# Shaping a minibinder's interface with a DUF1488 domain-containing protein

The target was a DUF1488 domain-containing protein: MEIIELEPSVSADGRAVIFQLSTRGRDLECAVTREALEQHFWLQRDAGEERVLKTFADGRKRITAVAERKMLARPGEKVLLTIADFAARG

The minibinder began with this sequence: SPRRREFRRQLDEQAREGRAFLREVKAAGASPDLIEQSEAFLKEVEELQKQLDQAEESDELAWAEIEANIELLKKKARELREEAERER

All structures and binding changes here came from a computational model assessing predicted interfaces, not from measurements.

## Contacts with the target's arginines and tail

The first variant carried E44Y, in the binder's second helix, where E44 hydrogen-bonded to target H40, rested against W42 and formed a salt bridge with R62. Predicted affinity decreased, and the starting sequence remained the working design. The variant could not be placed reliably on the target. A bulky, neutral tyrosine probably made a poor substitute for a carboxylate paired with arginine.

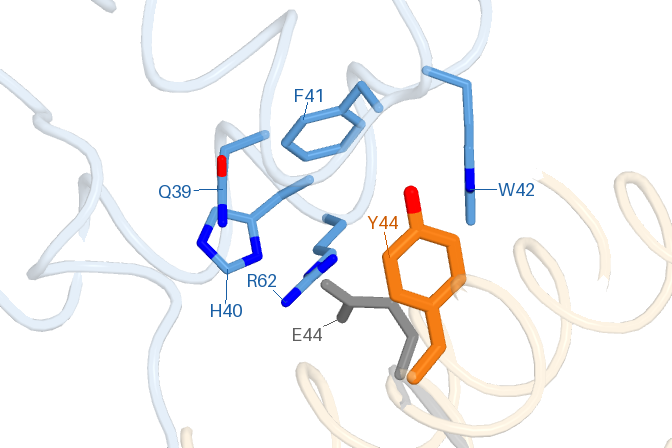
E44Y laid onto the earlier design's pose, with the old side chain gray, the new one orange, and target residues including H40, W42 and R62 blue. These views use one predicted model apiece and draw its polar contacts as dashes; the text follows the consensus of the predictions, so the two can differ.

Further along that helix, K50V replaced a lysine that only grazed A88 in the target's C-terminal tail. This variant came out ahead in the prediction and became the working design. Valine made similarly faint contact with A88, so the contacts did not explain the gain.

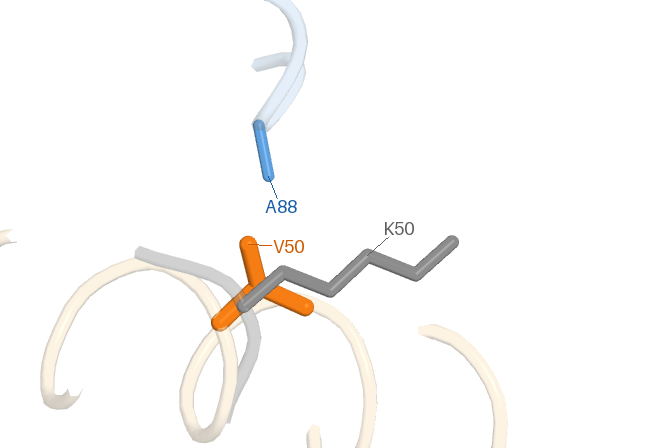
K50V beside target A88.

In the binder's third helix, A62V enlarged an alanine that just reached target R69. The mutation was predicted to boost binding and was kept. Valine still only brushed R69, but that arginine now formed a salt bridge with binder E65 instead of D59 and lost contact with binder L61. Binder Q37 also gained packing and a backbone hydrogen bond with target W42. The benefit may therefore have been indirect.

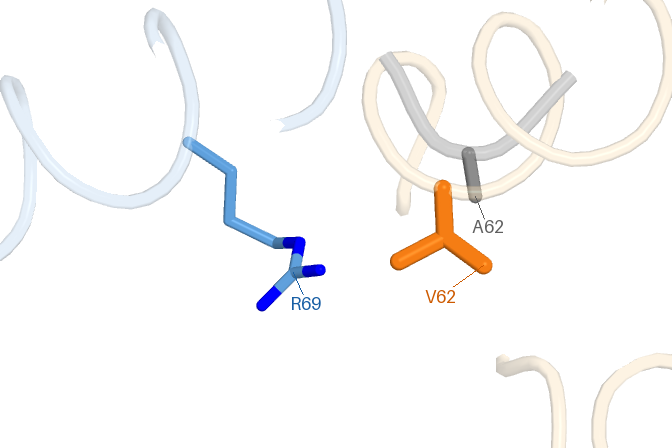
A62V next to target R69.

N69G removed a third-helix side chain that lay against target R62 and hydrogen-bonded to it. Predicted affinity increased, and G69 joined the working design. Glycine hardly contacted R62 and usually destabilizes helices, so the cause was not obvious. Perhaps the vacated space let the arginine settle better among its other partners.

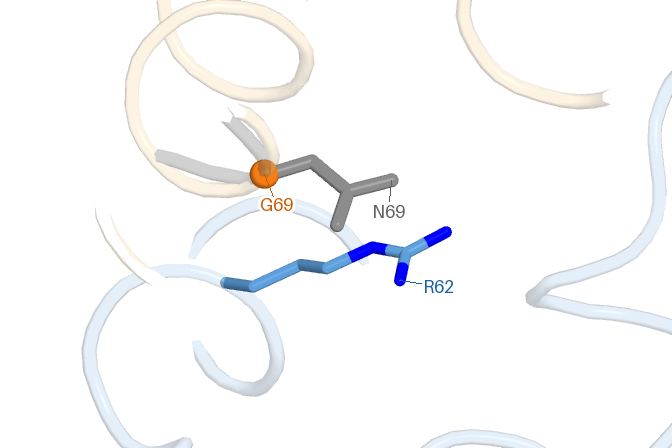
N69G with target R62.

## Around target W42

E44S shortened the binder glutamate that engaged target H40, W42 and R62. The variant underperformed the working design by a wide margin in silico. Serine still touched W42 but reached neither H40 nor R62. Binder Q37 and F41 also lost hold of W42, although binder E65 gained contact with target A65. Serine likely lacked both the length and the charge that this site called for.

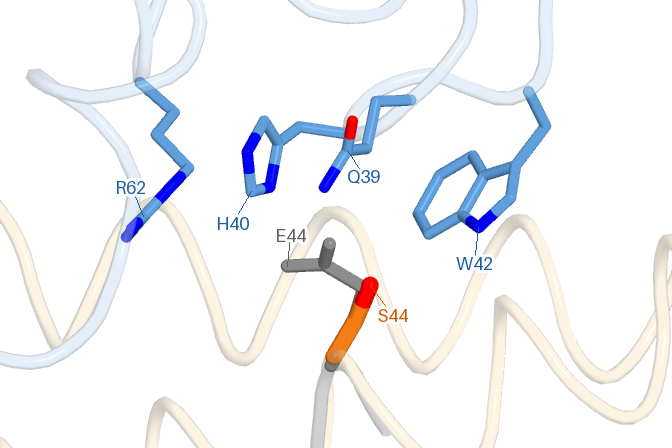
E44S among target Q39, H40, W42 and R62.

On the third helix, K76R exchanged a lysine lying against target W42 for another positive residue. The swap was expected to hurt binding and was dropped. Arginine kept the contact and binder L72 reached target G59, but binder Q37 and F41 disengaged from W42. The broader guanidinium group may have disturbed the packing around the tryptophan.

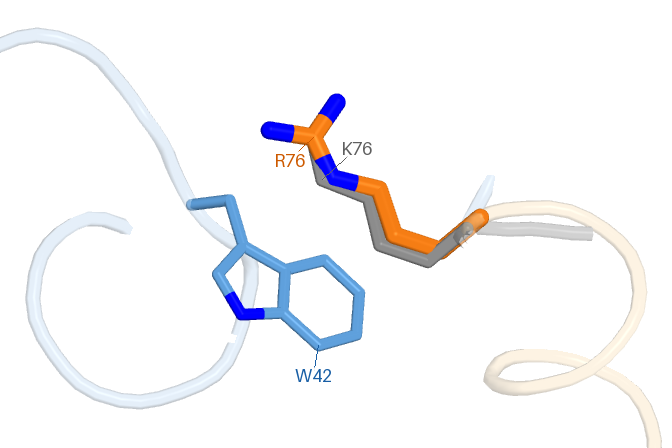
K76R alongside target W42.

The next variant combined F41Y and L72R. Binder F41, on the second helix, touched target W42, while binder L72, on the third, sat against the target's own F41 and W42. Predicted affinity fell sharply, and neither mutation was retained. No dependable binding arrangement emerged. Adding a hydroxyl and a charge to a hydrophobic cluster was plausibly costly, but their effects could not be separated.

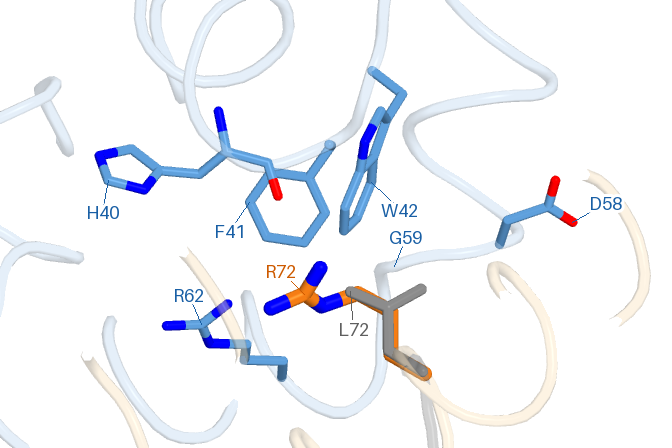
L72R laid onto the earlier design's pose, near target F41, W42, D58 and R62.

V50M and K76L together altered the binder valine now resting on target A88 and the lysine beside target W42. The pair was predicted to diminish binding greatly and was discarded. The binder's placement became uncertain, leaving no trustworthy contacts to explain the loss and no way to assign it to either mutation.

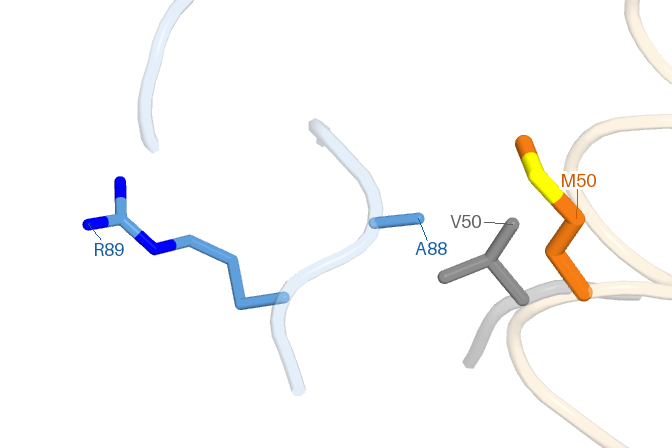
V50M near target A88 and R89.

## Target K61 and the C-terminal tail

E71Y replaced the third-helix glutamate that formed a salt bridge with target K61. This variant came out far behind in the prediction, so E71 stayed. The model found no convincing way to dock it. Because tyrosine cannot supply the negative charge, the result suggested that this ion pair helped position the helix.

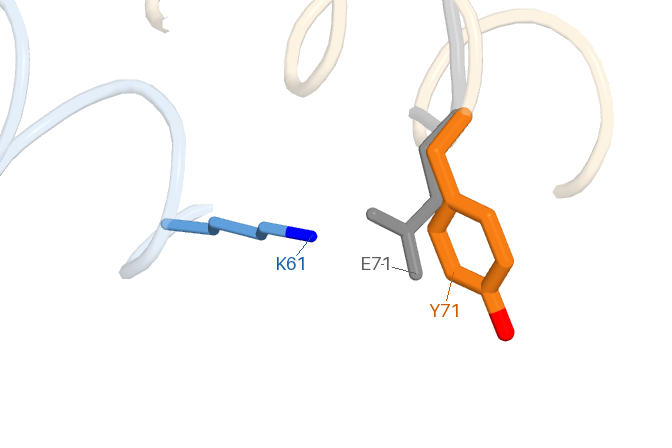
E71Y laid onto the earlier design's pose beside target K61.

V50K restored the original lysine in the second helix, accompanied by Q51I. Binder V50 had touched target A88, whereas Q51 had no consistent partner. The combination outperformed the working design in silico, and both mutations were carried forward. K50 kept the A88 contact, and I51 nestled against target A87 and A88. Elsewhere, binder E36 paired with target R45, binder E47 met target A87, and binder V62 met target R69. Packing was lost between binder Q37 and target W42, and between binder L61 and target L72. Hydrophobic contact between isoleucine and the tail's alanines was a plausible source of the gain, although Q51I was not tested alone.

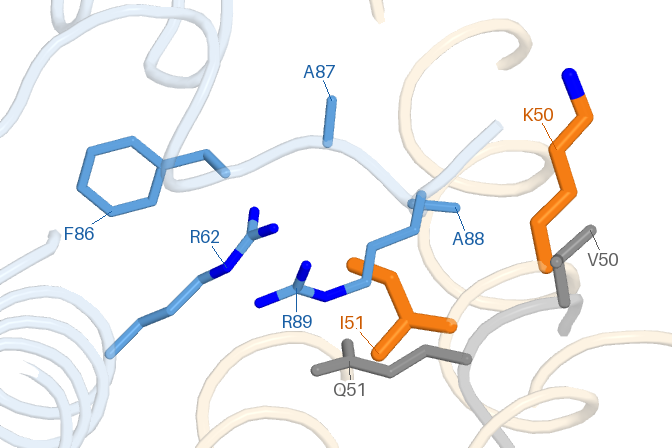
Q51I and V50K with target F86, A87, A88 and R89.

I51M then changed the binder isoleucine that spanned target A87 and A88. Predicted affinity decreased, and I51 was retained. Methionine touched only A88, suggesting that a compact, branched side chain covered these small residues better than a flexible one.

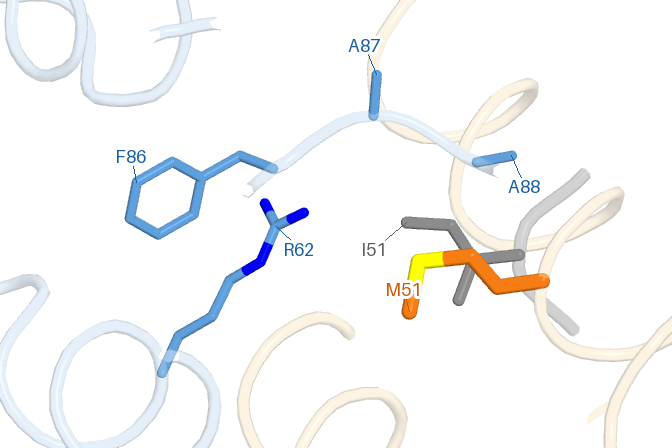
I51M near target F86, A87 and A88.

## The target's W42 loop and R62 helix

Q37V replaced a second-helix glutamine that made a backbone hydrogen bond with target W42. Predicted binding was essentially unchanged, so the working design kept Q37. Valine leaned on W42 without the hydrogen bond, while binder F41 lost contact with it. The gains and losses may have cancelled.

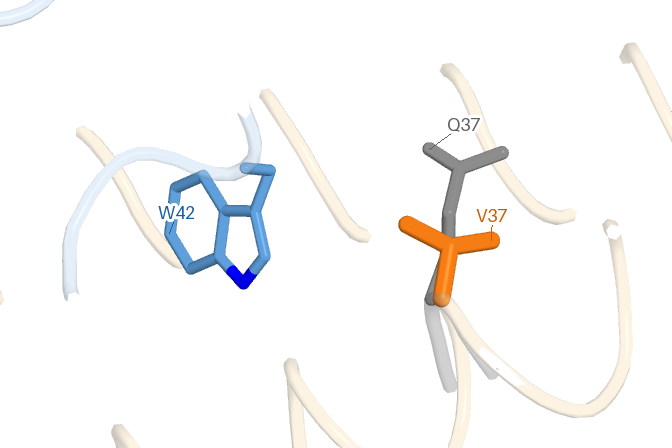
Q37V beside target W42.

E44A reduced the binder glutamate contacting target H40, W42 and R62 to a methyl side chain. The mutation was expected to hurt and was not adopted. Alanine retained only the W42 contact. Binder E36 lost its salt bridge with target R45, and binder Q37 and F41 released W42. As with serine, the missing polar interactions were the likely cost, though the contacts did not explain why alanine's penalty was milder.

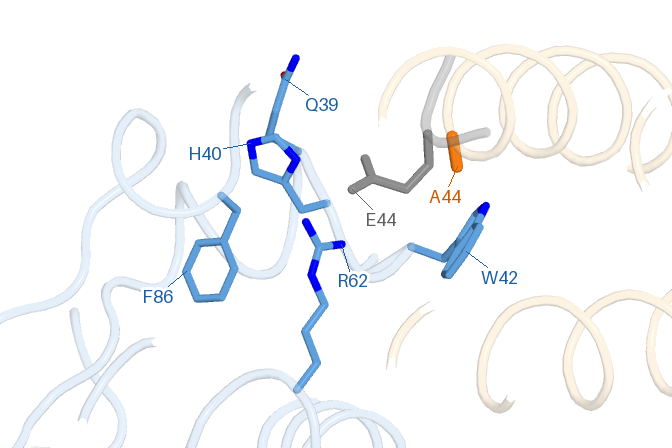
E44A among target H40, W42, R62 and F86.

In the third helix, E65V removed a glutamate that lay against target R62 and V66 and formed salt bridges with R62 and R69. The variant came out about level in the prediction and was not carried forward. Valine fitted against target A65 and V66. Binder Q37 and A40 gained packing with target W42, as did binder D59 with target R69, while binder E36, L72 and L73 lost contact with target R45, D58 and W42, respectively. New nonpolar contact apparently offset the lost charge pairing.

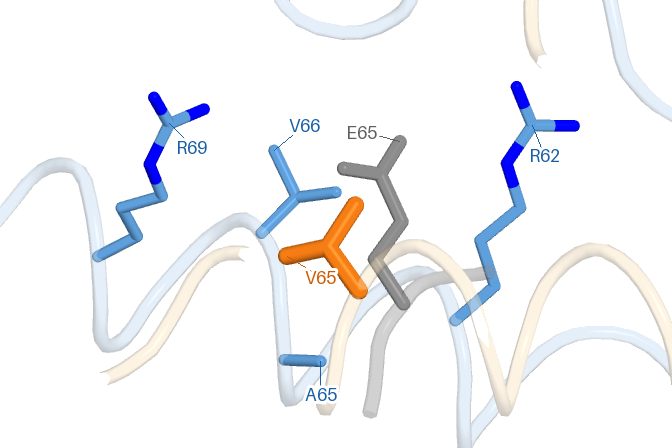
E65V facing target R62, A65, V66 and R69.

E36L and L48Y came together on the second helix, where E36 formed a salt bridge with target R45 and L48 scarcely reached target R62. The pair underperformed in silico and was set aside. Y48 lay against R62 and hydrogen-bonded to it, but L36 found no stable partner. Binder L61 and L72 gained contacts, whereas binder Q37 and F41 lost target W42 and binder V62 lost target R69. These losses may have outweighed the new hydrogen bond, but neither mutation could be blamed alone.

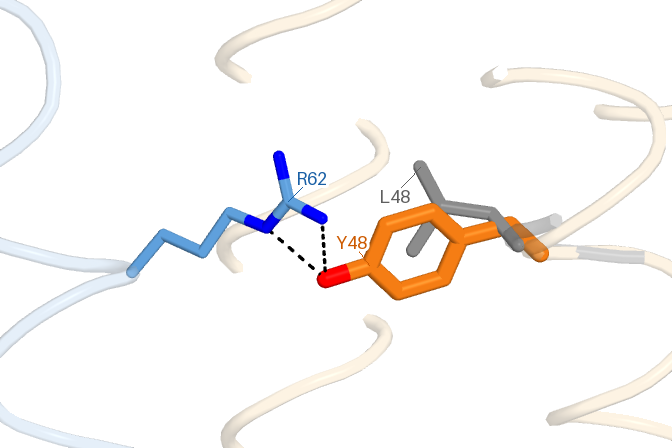
L48Y next to target R62.

Q37W and K76Q changed binder residues that both met target W42, Q37 through a backbone hydrogen bond and K76 through packing. Predicted affinity held roughly steady, leaving the working design unchanged. Both new side chains touched W42, while binder F41 no longer did. As with Q37V, one contact with the tryptophan seemed to replace another, although opposing effects of the mutations could not be excluded.

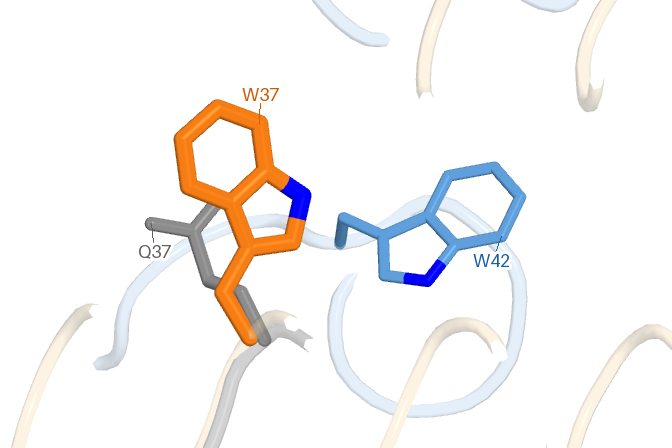
Q37W alongside target W42.

E44D shortened the binder's link to target H40, W42 and R62. It came with E47M, at a second-helix glutamate that touched target A87 and hydrogen-bonded to the backbone of A88. Together they were predicted to diminish binding severely, and neither was kept. D44 touched and hydrogen-bonded to W42 but missed H40 and R62, while M47 covered A87 and A88 without the hydrogen bond. Binder Q37 and F41 again lost W42. Aspartate appeared too short despite its charge, though E47M may have shared the cost.

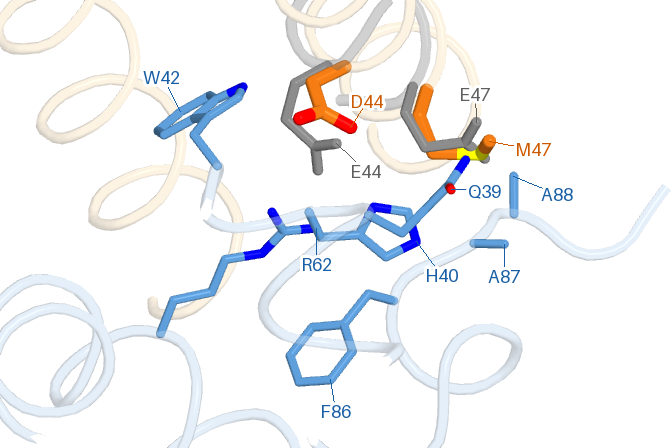
E44D and E47M with target H40, W42, R62, A87 and A88.

E44L and L48Y replaced that same binder glutamate and the nearby leucine that skimmed target R62. The variant fell far behind in the prediction and was rejected. L44 preserved packing with target H40 and W42, and Y48 again touched and hydrogen-bonded to R62, but the H40 hydrogen bond and R62 salt bridge disappeared. Among other shifts, binder E36 lost its pairing with target R45. Neutral contacts apparently could not replace the carboxylate, although neither mutation was tested singly.

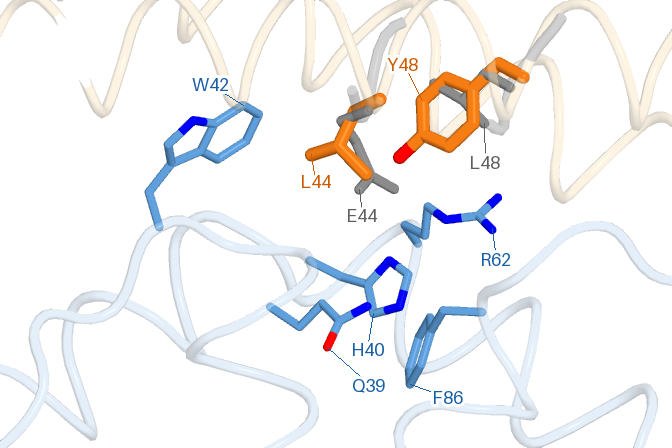
E44L and L48Y among target H40, W42, R62 and F86.

## The interface as a whole

The best design carried Q51I, A62V and N69G, with position 50 back to lysine. It far outperformed the start in silico, and its interface was modelled with confidence.

Its sequence was: SPRRREFRRQLDEQAREGRAFLREVKAAGASPDLIEQSEAFLKEVEELQKILDQAEESDELVWAEIEAGIELLKKKARELREEAERER

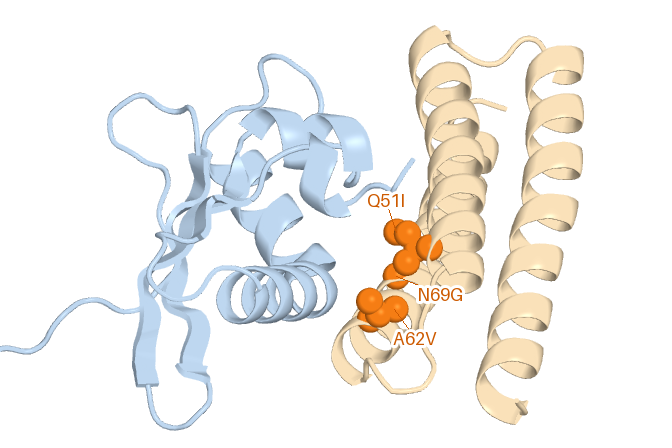
The final complex, with the target pale blue, the binder pale orange, and side chains differing from the start as orange spheres.

The predictions most consistently favored glutamate at binder position 44, with the reach and charge to engage target H40 and R62 while lying against W42. Every variant that replaced it lost ground. They also favored keeping binder F41, L72, L73 and K76 around target W42, and an acidic residue at binder position 71 opposite target K61.

The favored additions were small or nonpolar: isoleucine at binder position 51 against the target's tail alanines, valine at 62 near target R69, and glycine at 69 beside target R62. Binder positions 37 and 65 were more permissive, each accepting valine with little predicted change.

The predictions argued against tyrosine at binder position 71, methionine at 51 and arginine at 76. Less certainly, because the mutations came in pairs, they discouraged adding polarity at binder F41 and L72, or trading the polar contacts of binder E36 and E47 for hydrophobic side chains.